# Nanobody variants against an AsnC/Lrp ligand-binding domain

The target was a bacterial protein containing the ligand-binding domain of the AsnC/Lrp transcription regulators. The site lay across one face of a helix and a neighbouring strand, where the nanobody's CDR2 and CDR3 met it.

Target sequence: MPISAYVFIECTAGTARDVAKEASQIKGVKRANSTTGPYDVIVLVEAPDINILGDFIVTKIQGLSGVLRTQTNVIVD

Starting nanobody: QLQLVESGGGLVQAGGSMRLSCAASRNIDNYLVGWHRQAPGKQRELVAKIYKDFIKYADSVKGRFTISRDNTKNTVYLQMNSLKVEDTAVYYCAASDILQNAEYWGQGTQVTVSS

Folding the sequences together gives this model.
Amino acid sequence: MPISAYVFIECTAGTARDVAKEASQIKGVKRANSTTGPYDVIVLVEAPDINILGDFIVTKIQGLSGVLRTQTNVIVD
Amino acid sequence: QLQLVESGGGLVQAGGSMRLSCAASRNIDNYLVGWHRQAPGKQRELVAKIYKDFIKYADSVKGRFTISRDNTKNTVYLQMNSLKVEDTAVYYCAASDILQNAEYWGQGTQVTVSS
């Protein structure tokens, strides 16, 4: 059973739109939008299991230019 | 819980080299470990980060800085070559557990690059 998560992303100033666009093009990302509020981008990610999810967030999301910090909220319903 | 201690900072002339160490109190194989820096009057910025074989650098240091790890010593290194005056900052080591949203910071080490 696959696992989904919302990943909240804090970005460097002026980069949120580009981060959302680049994130949306990554396989495994179901949705990526720049947002108002304390975070700049919210990404919906799907992965086969929790270990793959962790590696994905680090290598694919944290690897994007402009990403400062992320917070992972695993979807449980 | 997880403690990080930076070392290796100091004064160096422009064009010189310096290696920073970040020693962790326990195994950090599953942590995203990064070096950040904060120059006087500026916001803290990411310099480099490492997770397993994944490595990323800030554009300003690409080709000059190398991040690496020694898993047997629970230590992450930042080799800084071709240093510039604008590299002057306090350098901080940080480790993040991505899935538990936990973040740990060292106390920082000063790097001063003189012309």
């Amino acid at each position: 059973m696959p696992i989904s998560a919302y990943v909240f992303i804090e970005c460097t100033a002026g980069t949120a739109r580009d981060v959302a666009k680049e994130a949306s093009q990554i396989k495994g990302v179901k949705r990526a939008n720049s947002t108002t509020g304390p975070y700049d981008v919210i990404v919906l990610v799907e992965a086969p299991d929790i270990n793959i999810l962790g590696d994905f967030i680090v290598t694919k999301i944290q690897g994007l230019s402009g990403v400062l910090r992320t917070q992972t909220n695993v979807i449980v319903d | 819980q997880l403690q990080l201690v930076e070392s290796g900072g100091g004064l160096v002339q422009a064009g010189g080299s310096m290696r920073l160490s970040c020693a962790a109190s326990r195994n950090i194989d599953n942590y995203l470990v990064g070096w950040h820096r904060q120059a006087p009057g500026k916001q803290r910025e990411l310099v480099a980060k490492i997770y397993k074989d994944f490595i990323k650098y800030a554009d300003s240091v690409k080709g000059r800085f190398t991040i690496s790890r020694d898993n047997t010593k629970n230590t992450v290194y930042l080799q800084m070559n071709s240093l510039k005056v604008e590299d002057t900052a306090v350098y901080y080591c940080a480790a993040s557990d991505i899935l538990q949203n936990a973040e740990y910071w060292g106390q920082g080490t000063q790097v001063t690059v003189s012309s």

All structures and binding outcomes here were computed, and none was measured. Numbering runs sequentially along each chain rather than following an antibody scheme. Substitutions were always in the nanobody, and each variant was built on and compared with the reference, the best design up to that point.

1. The first variant was Y51L/K56M. In the starting nanobody's CDR2, Tyr51 hydrogen-bonded to target Asp55 and lay against both it and Val58, while Lys56 bonded to the backbone of target Gly63. Predicted binding was reduced, and no reliable complex emerged. Neither new side chain can make those hydrogen bonds, a plausible cause, though the two effects could not be separated.

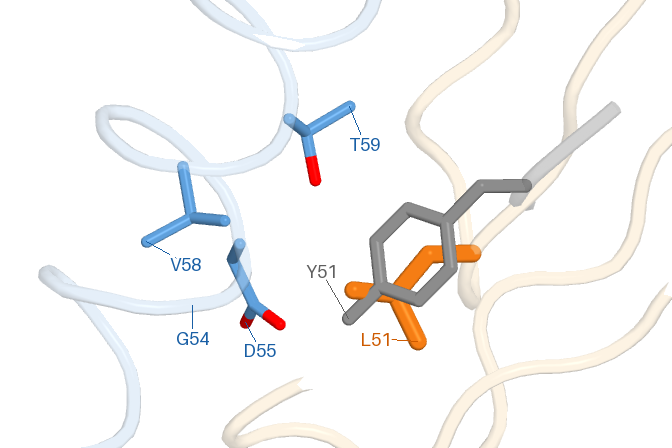
Y51L is shown with the old side chain in gray, the new one in orange, and target Gly54, Asp55, Val58 and Thr59 in blue. Each close-up shows one of several predicted models, with close polar atoms joined by dashes; only those that persist from model to model count as bonds in the text.

2. I98F/E103F changed CDR3. Ile98 rested on target Ile57 and Val58, its backbone hydrogen-bonded to target Thr72, and Glu103 formed a salt bridge with target Arg69. The result was a predicted loss, with the nanobody's placement uncertain. A phenyl ring may have been too bulky at position 98, and the charge pair was removed as well.

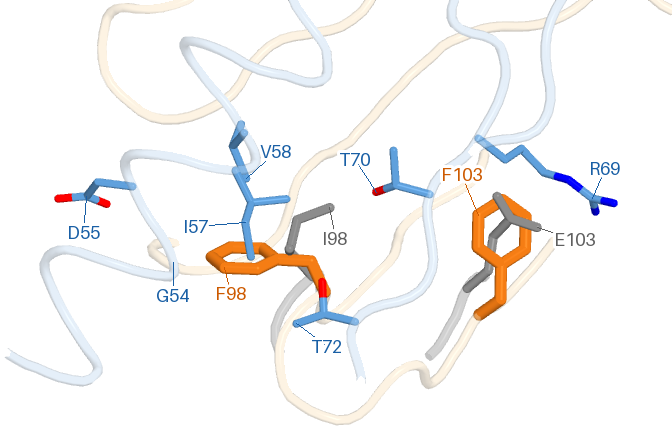
I98F and E103F are shown with target Gly54, Asp55, Ile57, Val58, Arg69, Thr70 and Thr72.

3. F54N/N101D altered both loops. Nanobody Phe54 covered target Val58, Thr59 and Gly63, while Asn101 lay along target Gln71 and Thr72 and hydrogen-bonded to the latter's backbone. The pair was expected to reduce affinity. There were no trustworthy new contacts to inspect, but shrinking the ring probably cost nonpolar packing, and aspartate lacks asparagine's hydrogen-bond donor.

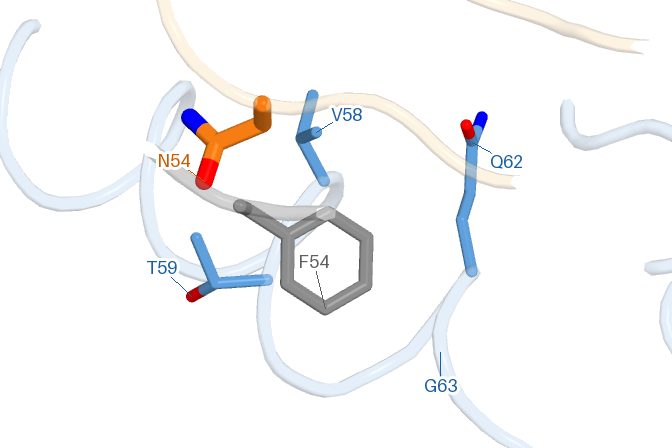
F54N is shown beside target Val58, Thr59, Gln62 and Gly63.

4. F54E/L99Q replaced the same ring together with CDR3 Leu99, which sat against Ile50, Leu53 and Gly54 of the target helix. Predicted binding fell, and the binding mode was unresolved. Both substitutions brought polar groups to largely nonpolar surfaces, where shedding water would likely be costly.

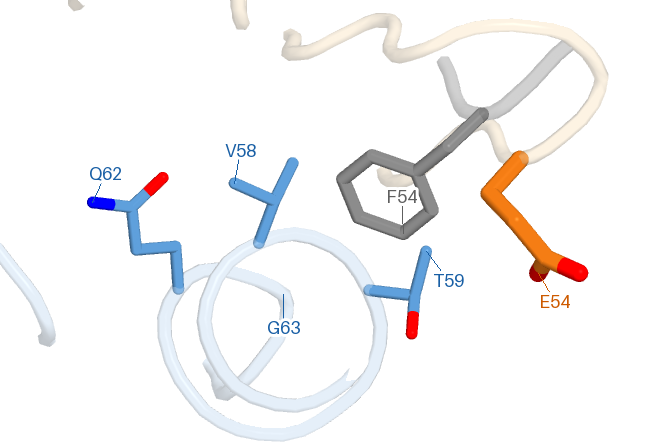
F54E is shown beside target Val58, Thr59, Gln62 and Gly63.

5. K49L/F54Y added a hydroxyl to the ring over target Val58 and Thr59 and replaced CDR2 Lys49, which hydrogen-bonded to the side chain and backbone of target Gln62. This gave a predicted loss and no dependable model of the complex. Leucine could not have kept the lysine's bonds, but the pairing left the hydroxyl's own effect unknown.

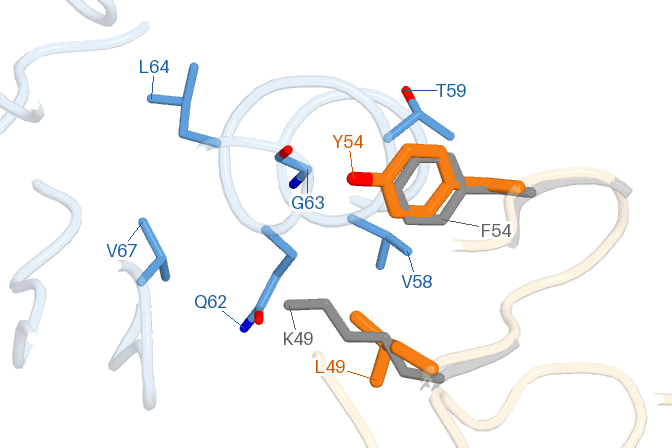
K49L and F54Y are laid onto the reference pose, with target Val58, Thr59, Gln62, Gly63, Leu64 and Val67.

6. K49D/F54W reversed the charge facing target Gln62 and enlarged the ring on target Val58, Thr59 and Gly63. Predicted binding was reduced, without a settled pose. Aspartate is short and cannot donate a hydrogen bond to a backbone carbonyl, and the indole may also have fitted poorly.

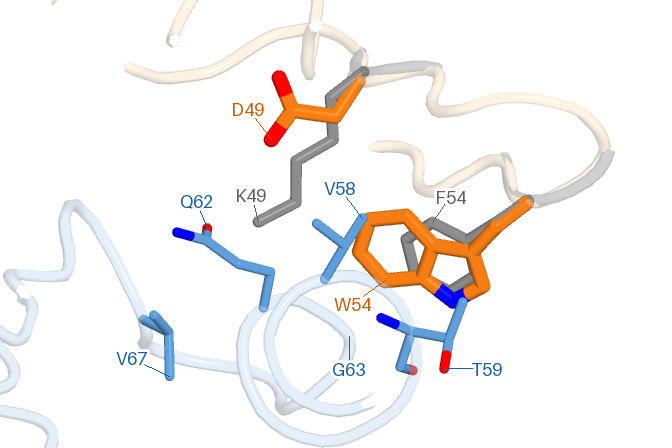
K49D and F54W are laid onto the reference pose, with target Val58, Thr59, Gln62, Gly63 and Val67.

7. K49H/E103W exchanged the nanobody's partners for target Gln62 and Arg69. It was expected to reduce affinity, so the starting design remained the reference. The interface could not be modelled with confidence. Histidine may have lacked lysine's reach, or tryptophan may have been hard to accommodate.

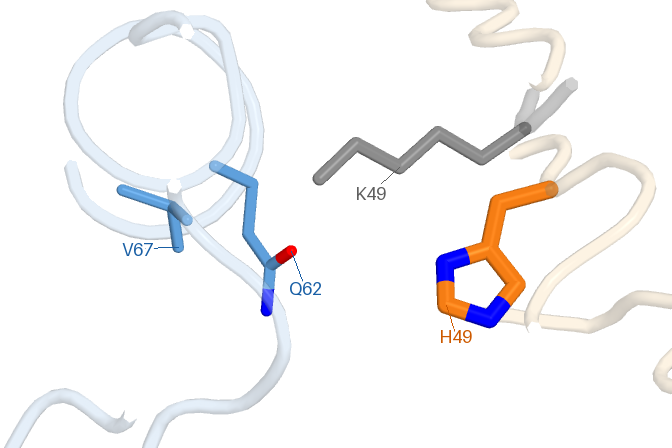
K49H is shown with target Gln62 and Val67.

8. L99I/E103D moved the branch point of the side chain on target Ile50, Leu53 and Gly54, and shortened the acid paired with target Arg69. Predicted binding was improved, and this variant became the reference. Ile99 met the same helix residues, whereas Asp103 had no persistent target contact, so the salt bridge appeared dispensable. The β-branched isoleucine may have fitted the helix more snugly, although neither substitution was tested alone.

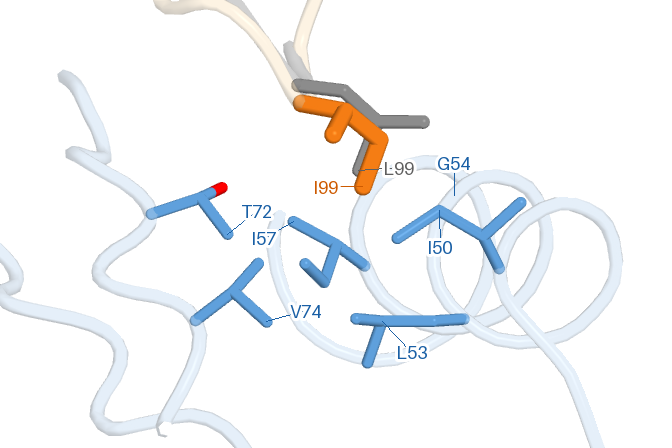
L99I is shown with target Ile50, Leu53, Gly54, Ile57, Thr72 and Val74.

9. Y51V/N101H replaced the tyrosine on target Asp55 and Val58 and the asparagine on target Gln71 and Thr72. A large predicted loss followed, with no reliable placement. Valine has neither the reach nor the hydroxyl of tyrosine, and histidine presents its donors differently from an amide, so the hold on both helix and strand may have suffered.

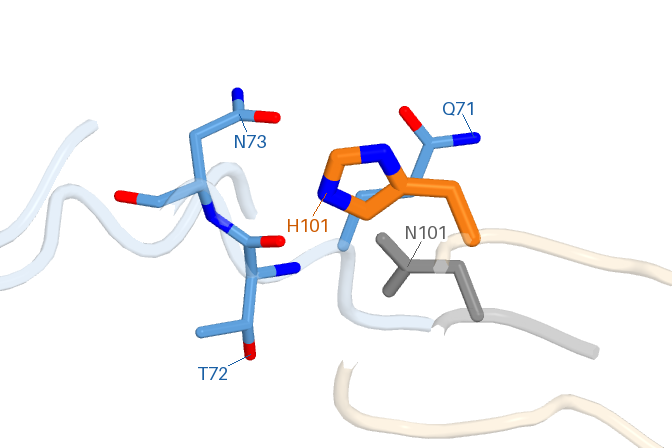
N101H is shown with target Gln71, Thr72 and Asn73.

10. F54V/N101D changed Phe54, which in this reference contacted target Val58 and Thr59, and Asn101, still bonded to the backbone of target Thr72. Predicted binding was sharply reduced, and the complex was ill defined. As in variant 3, the likely costs were a missing aromatic face and a carboxylate in place of a neutral amide.

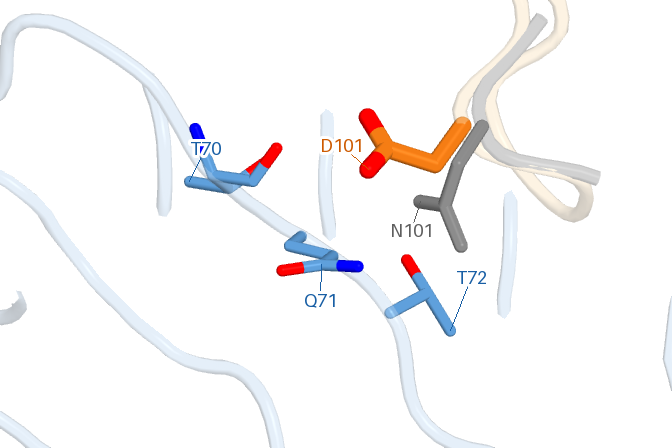
N101D is laid onto the reference pose, with target Thr70, Gln71 and Thr72.

11. N30K/D103E put lysine into CDR1 and returned position 103 to glutamate. Neither Asn30 nor Asp103 had been in stable contact with the target. The outcome was a predicted gain, and both substitutions were carried forward. Lys30 and Glu103 made no lasting contact either, and the salt bridge to target Arg69 did not return, so the contacts did not explain the result.

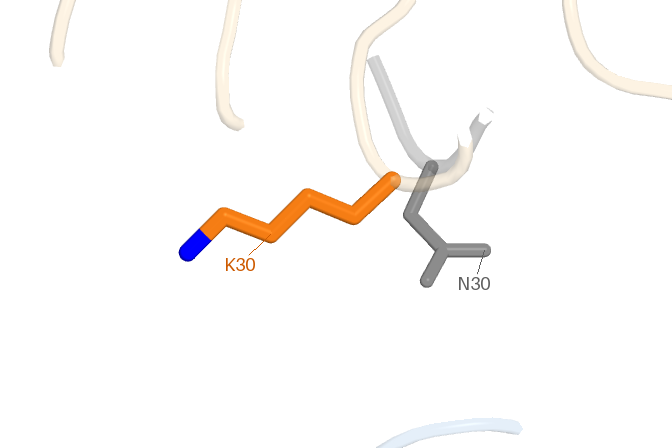
N30K is shown with no target residue close enough to be drawn.

12. L32H/Y51N changed CDR1 Leu32, which only grazed target Val58 and Gln62, along with Tyr51, the partner of target Asp55 and Val58. The pair was expected to reduce affinity greatly and yielded no convincing complex. Asparagine can hydrogen-bond but was probably too short to stand in for tyrosine, while histidine added polarity near target Val58.

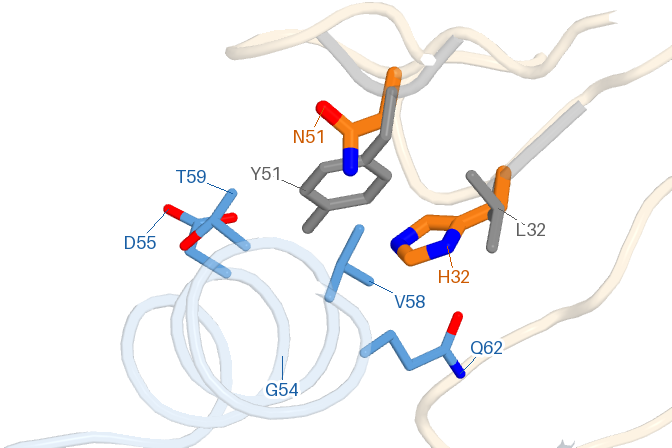
L32H and Y51N are laid onto the reference pose, with target Gly54, Asp55, Val58, Thr59 and Gln62.

13. L32I/Y51D kept an aliphatic residue near target Val58 and Gln62 and put an acid in place of the tyrosine bonded to target Asp55. Predicted binding dropped steeply, leaving the pose uncertain. Loss of the ring and repulsion from that aspartate seemed the likeliest causes, though Ile32 could have contributed.

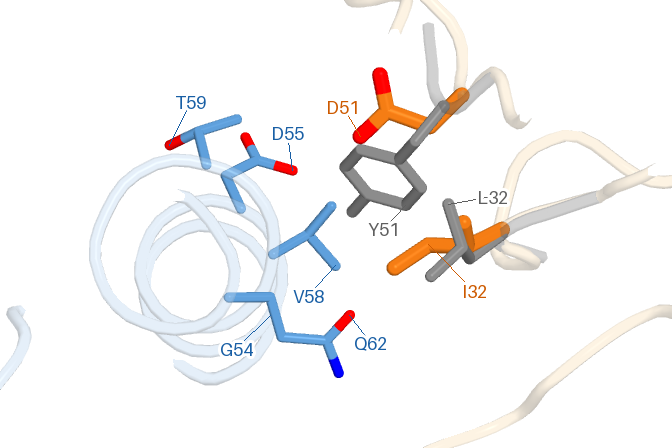
L32I and Y51D are laid onto the reference pose, with target Gly54, Asp55, Val58, Thr59 and Gln62.

14. F54I/I99L replaced the ring on target Val58 and Thr59 and restored leucine against target Ile50, Leu53 and Gly54. The predicted loss was large, and no new contacts could be assigned. Leu99 had supported a defined interface in the starting design, so suspicion fell mainly on Ile54, suggesting that hydrophobicity alone was not enough there.

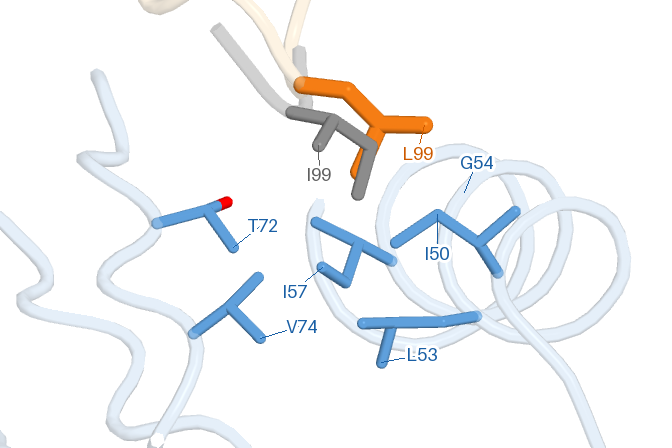
I99L is shown with target Ile50, Leu53, Gly54, Ile57, Thr72 and Val74.

15. K49L/K56N replaced two CDR2 lysines. In this reference Lys49 just brushed target Gln62, and Lys56 lightly touched target Gln62 and Gly63. Predicted binding was much reduced, with no secure pose. Such light contacts hardly accounted for this, but the lysines may have mattered through their charge or by supporting the loop's shape.

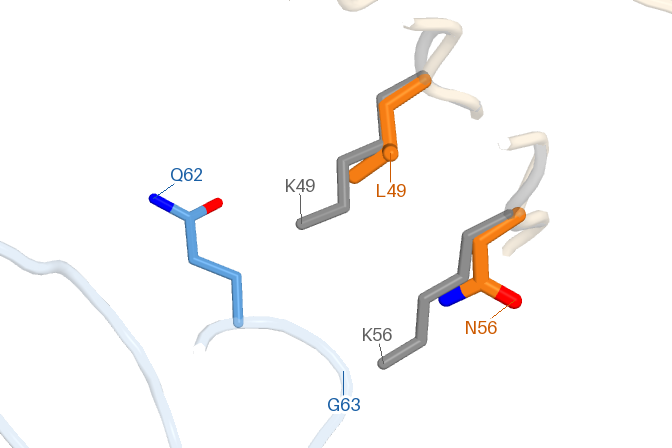
K49L and K56N are laid onto the reference pose, with target Gln62 and Gly63.

16. Y51L/N101S changed the side chains that hydrogen-bonded to target Asp55 and to the backbone of target Thr72. It was expected to reduce affinity substantially, and the nanobody could not be placed reliably. Leucine offered nonpolar bulk without a hydroxyl, and serine may have been too short to reach the strand.

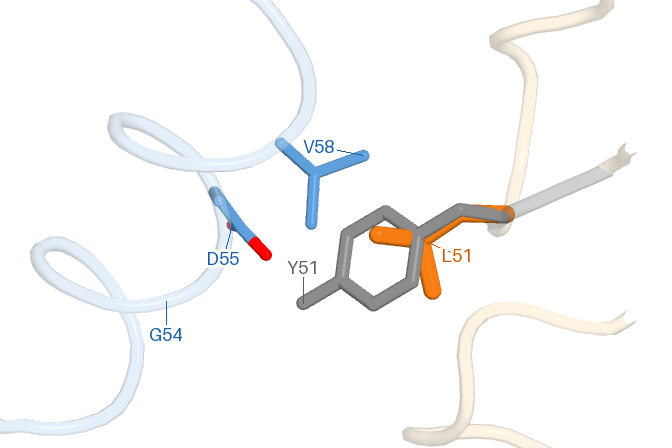
Y51L is laid onto the reference pose, with target Gly54, Asp55 and Val58.

17. F54Y/Q100S added a hydroxyl to the ring on target Val58 and Thr59 and shortened CDR3 Gln100, which had no consistent target contact. This pair was expected to enhance affinity, and the variant became the reference. Tyr54 kept the same packing partners, Ser100 made no stable contact, and nanobody Lys49 regained a hydrogen bond to target Gln62. Either substitution might have subtly adjusted how the loops sat. Tyrosine's acceptance here also pointed to K49L as the likelier liability in variant 5, although the backgrounds differed.

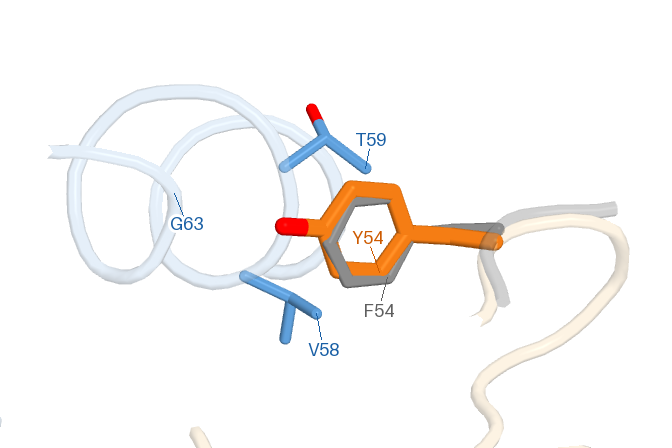
F54Y is shown with target Val58, Thr59 and Gly63.

18. Y51R/N101D put charges in place of the tyrosine on target Asp55 and Val58 and the asparagine on target Gln71 and Thr72. The result was a large predicted loss, without a credible complex. Arginine could in principle have paired with target Asp55, but any such benefit apparently failed to offset losing the ring, the amide or both.

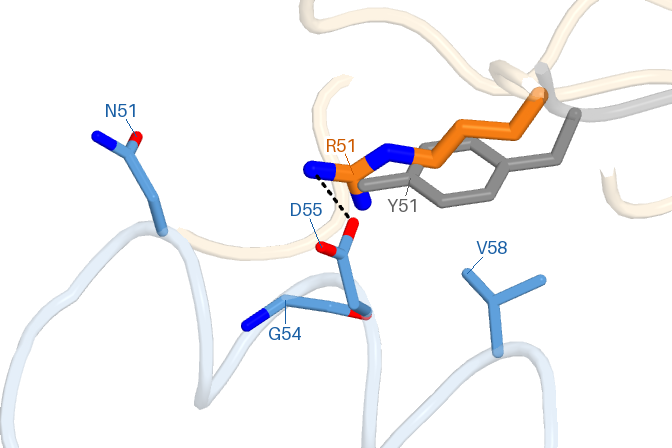
Y51R is shown with target Asn51, Gly54, Asp55 and Val58.

Variant 17 was the best design overall, differing from the start by N30K/F54Y/L99I/Q100S. Its predicted binding was greatly improved over the starting nanobody's, and its interface was modelled with confidence.

Final nanobody: QLQLVESGGGLVQAGGSMRLSCAASRNIDKYLVGWHRQAPGKQRELVAKIYKDYIKYADSVKGRFTISRDNTKNTVYLQMNSLKVEDTAVYYCAASDIISNAEYWGQGTQVTVSS

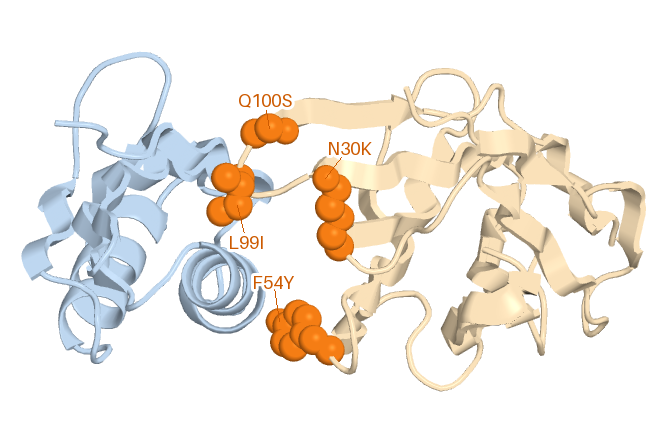
The whole final complex is shown with the target in pale blue, the nanobody in pale orange, and the side chains of N30K/F54Y/L99I/Q100S as orange spheres.

Taken together, the predictions favored a binder that covered the nonpolar face of the target helix and made specific polar contacts around it. In CDR2, that meant Tyr51 packing on target Val58 and bonding to target Asp55, with Lys52 forming a salt bridge to the same aspartate. It also meant tyrosine or phenylalanine at position 54, over target Val58 and Thr59, and a long donor, Lys49, reaching target Gln62. In CDR3, branched aliphatic residues were favored, with Ile98 on target Ile57 and Val58 and Ile99 on target Ile50, Leu53 and Gly54. The backbone of Ile98 and the neutral amide of Asn101 held the target strand at Thr72, while a salt bridge to target Arg69 was not required.

The predictions disfavored every variant that replaced the nanobody's Tyr51, Asn101, Lys49 or Lys56, as well as those with a non-aromatic residue or tryptophan at position 54, phenylalanine at 98 or glutamine at 99. Because substitutions always came in pairs and Lys52 was never varied, these preferences for individual positions remained inferences from the modelled contacts and the pattern across variants.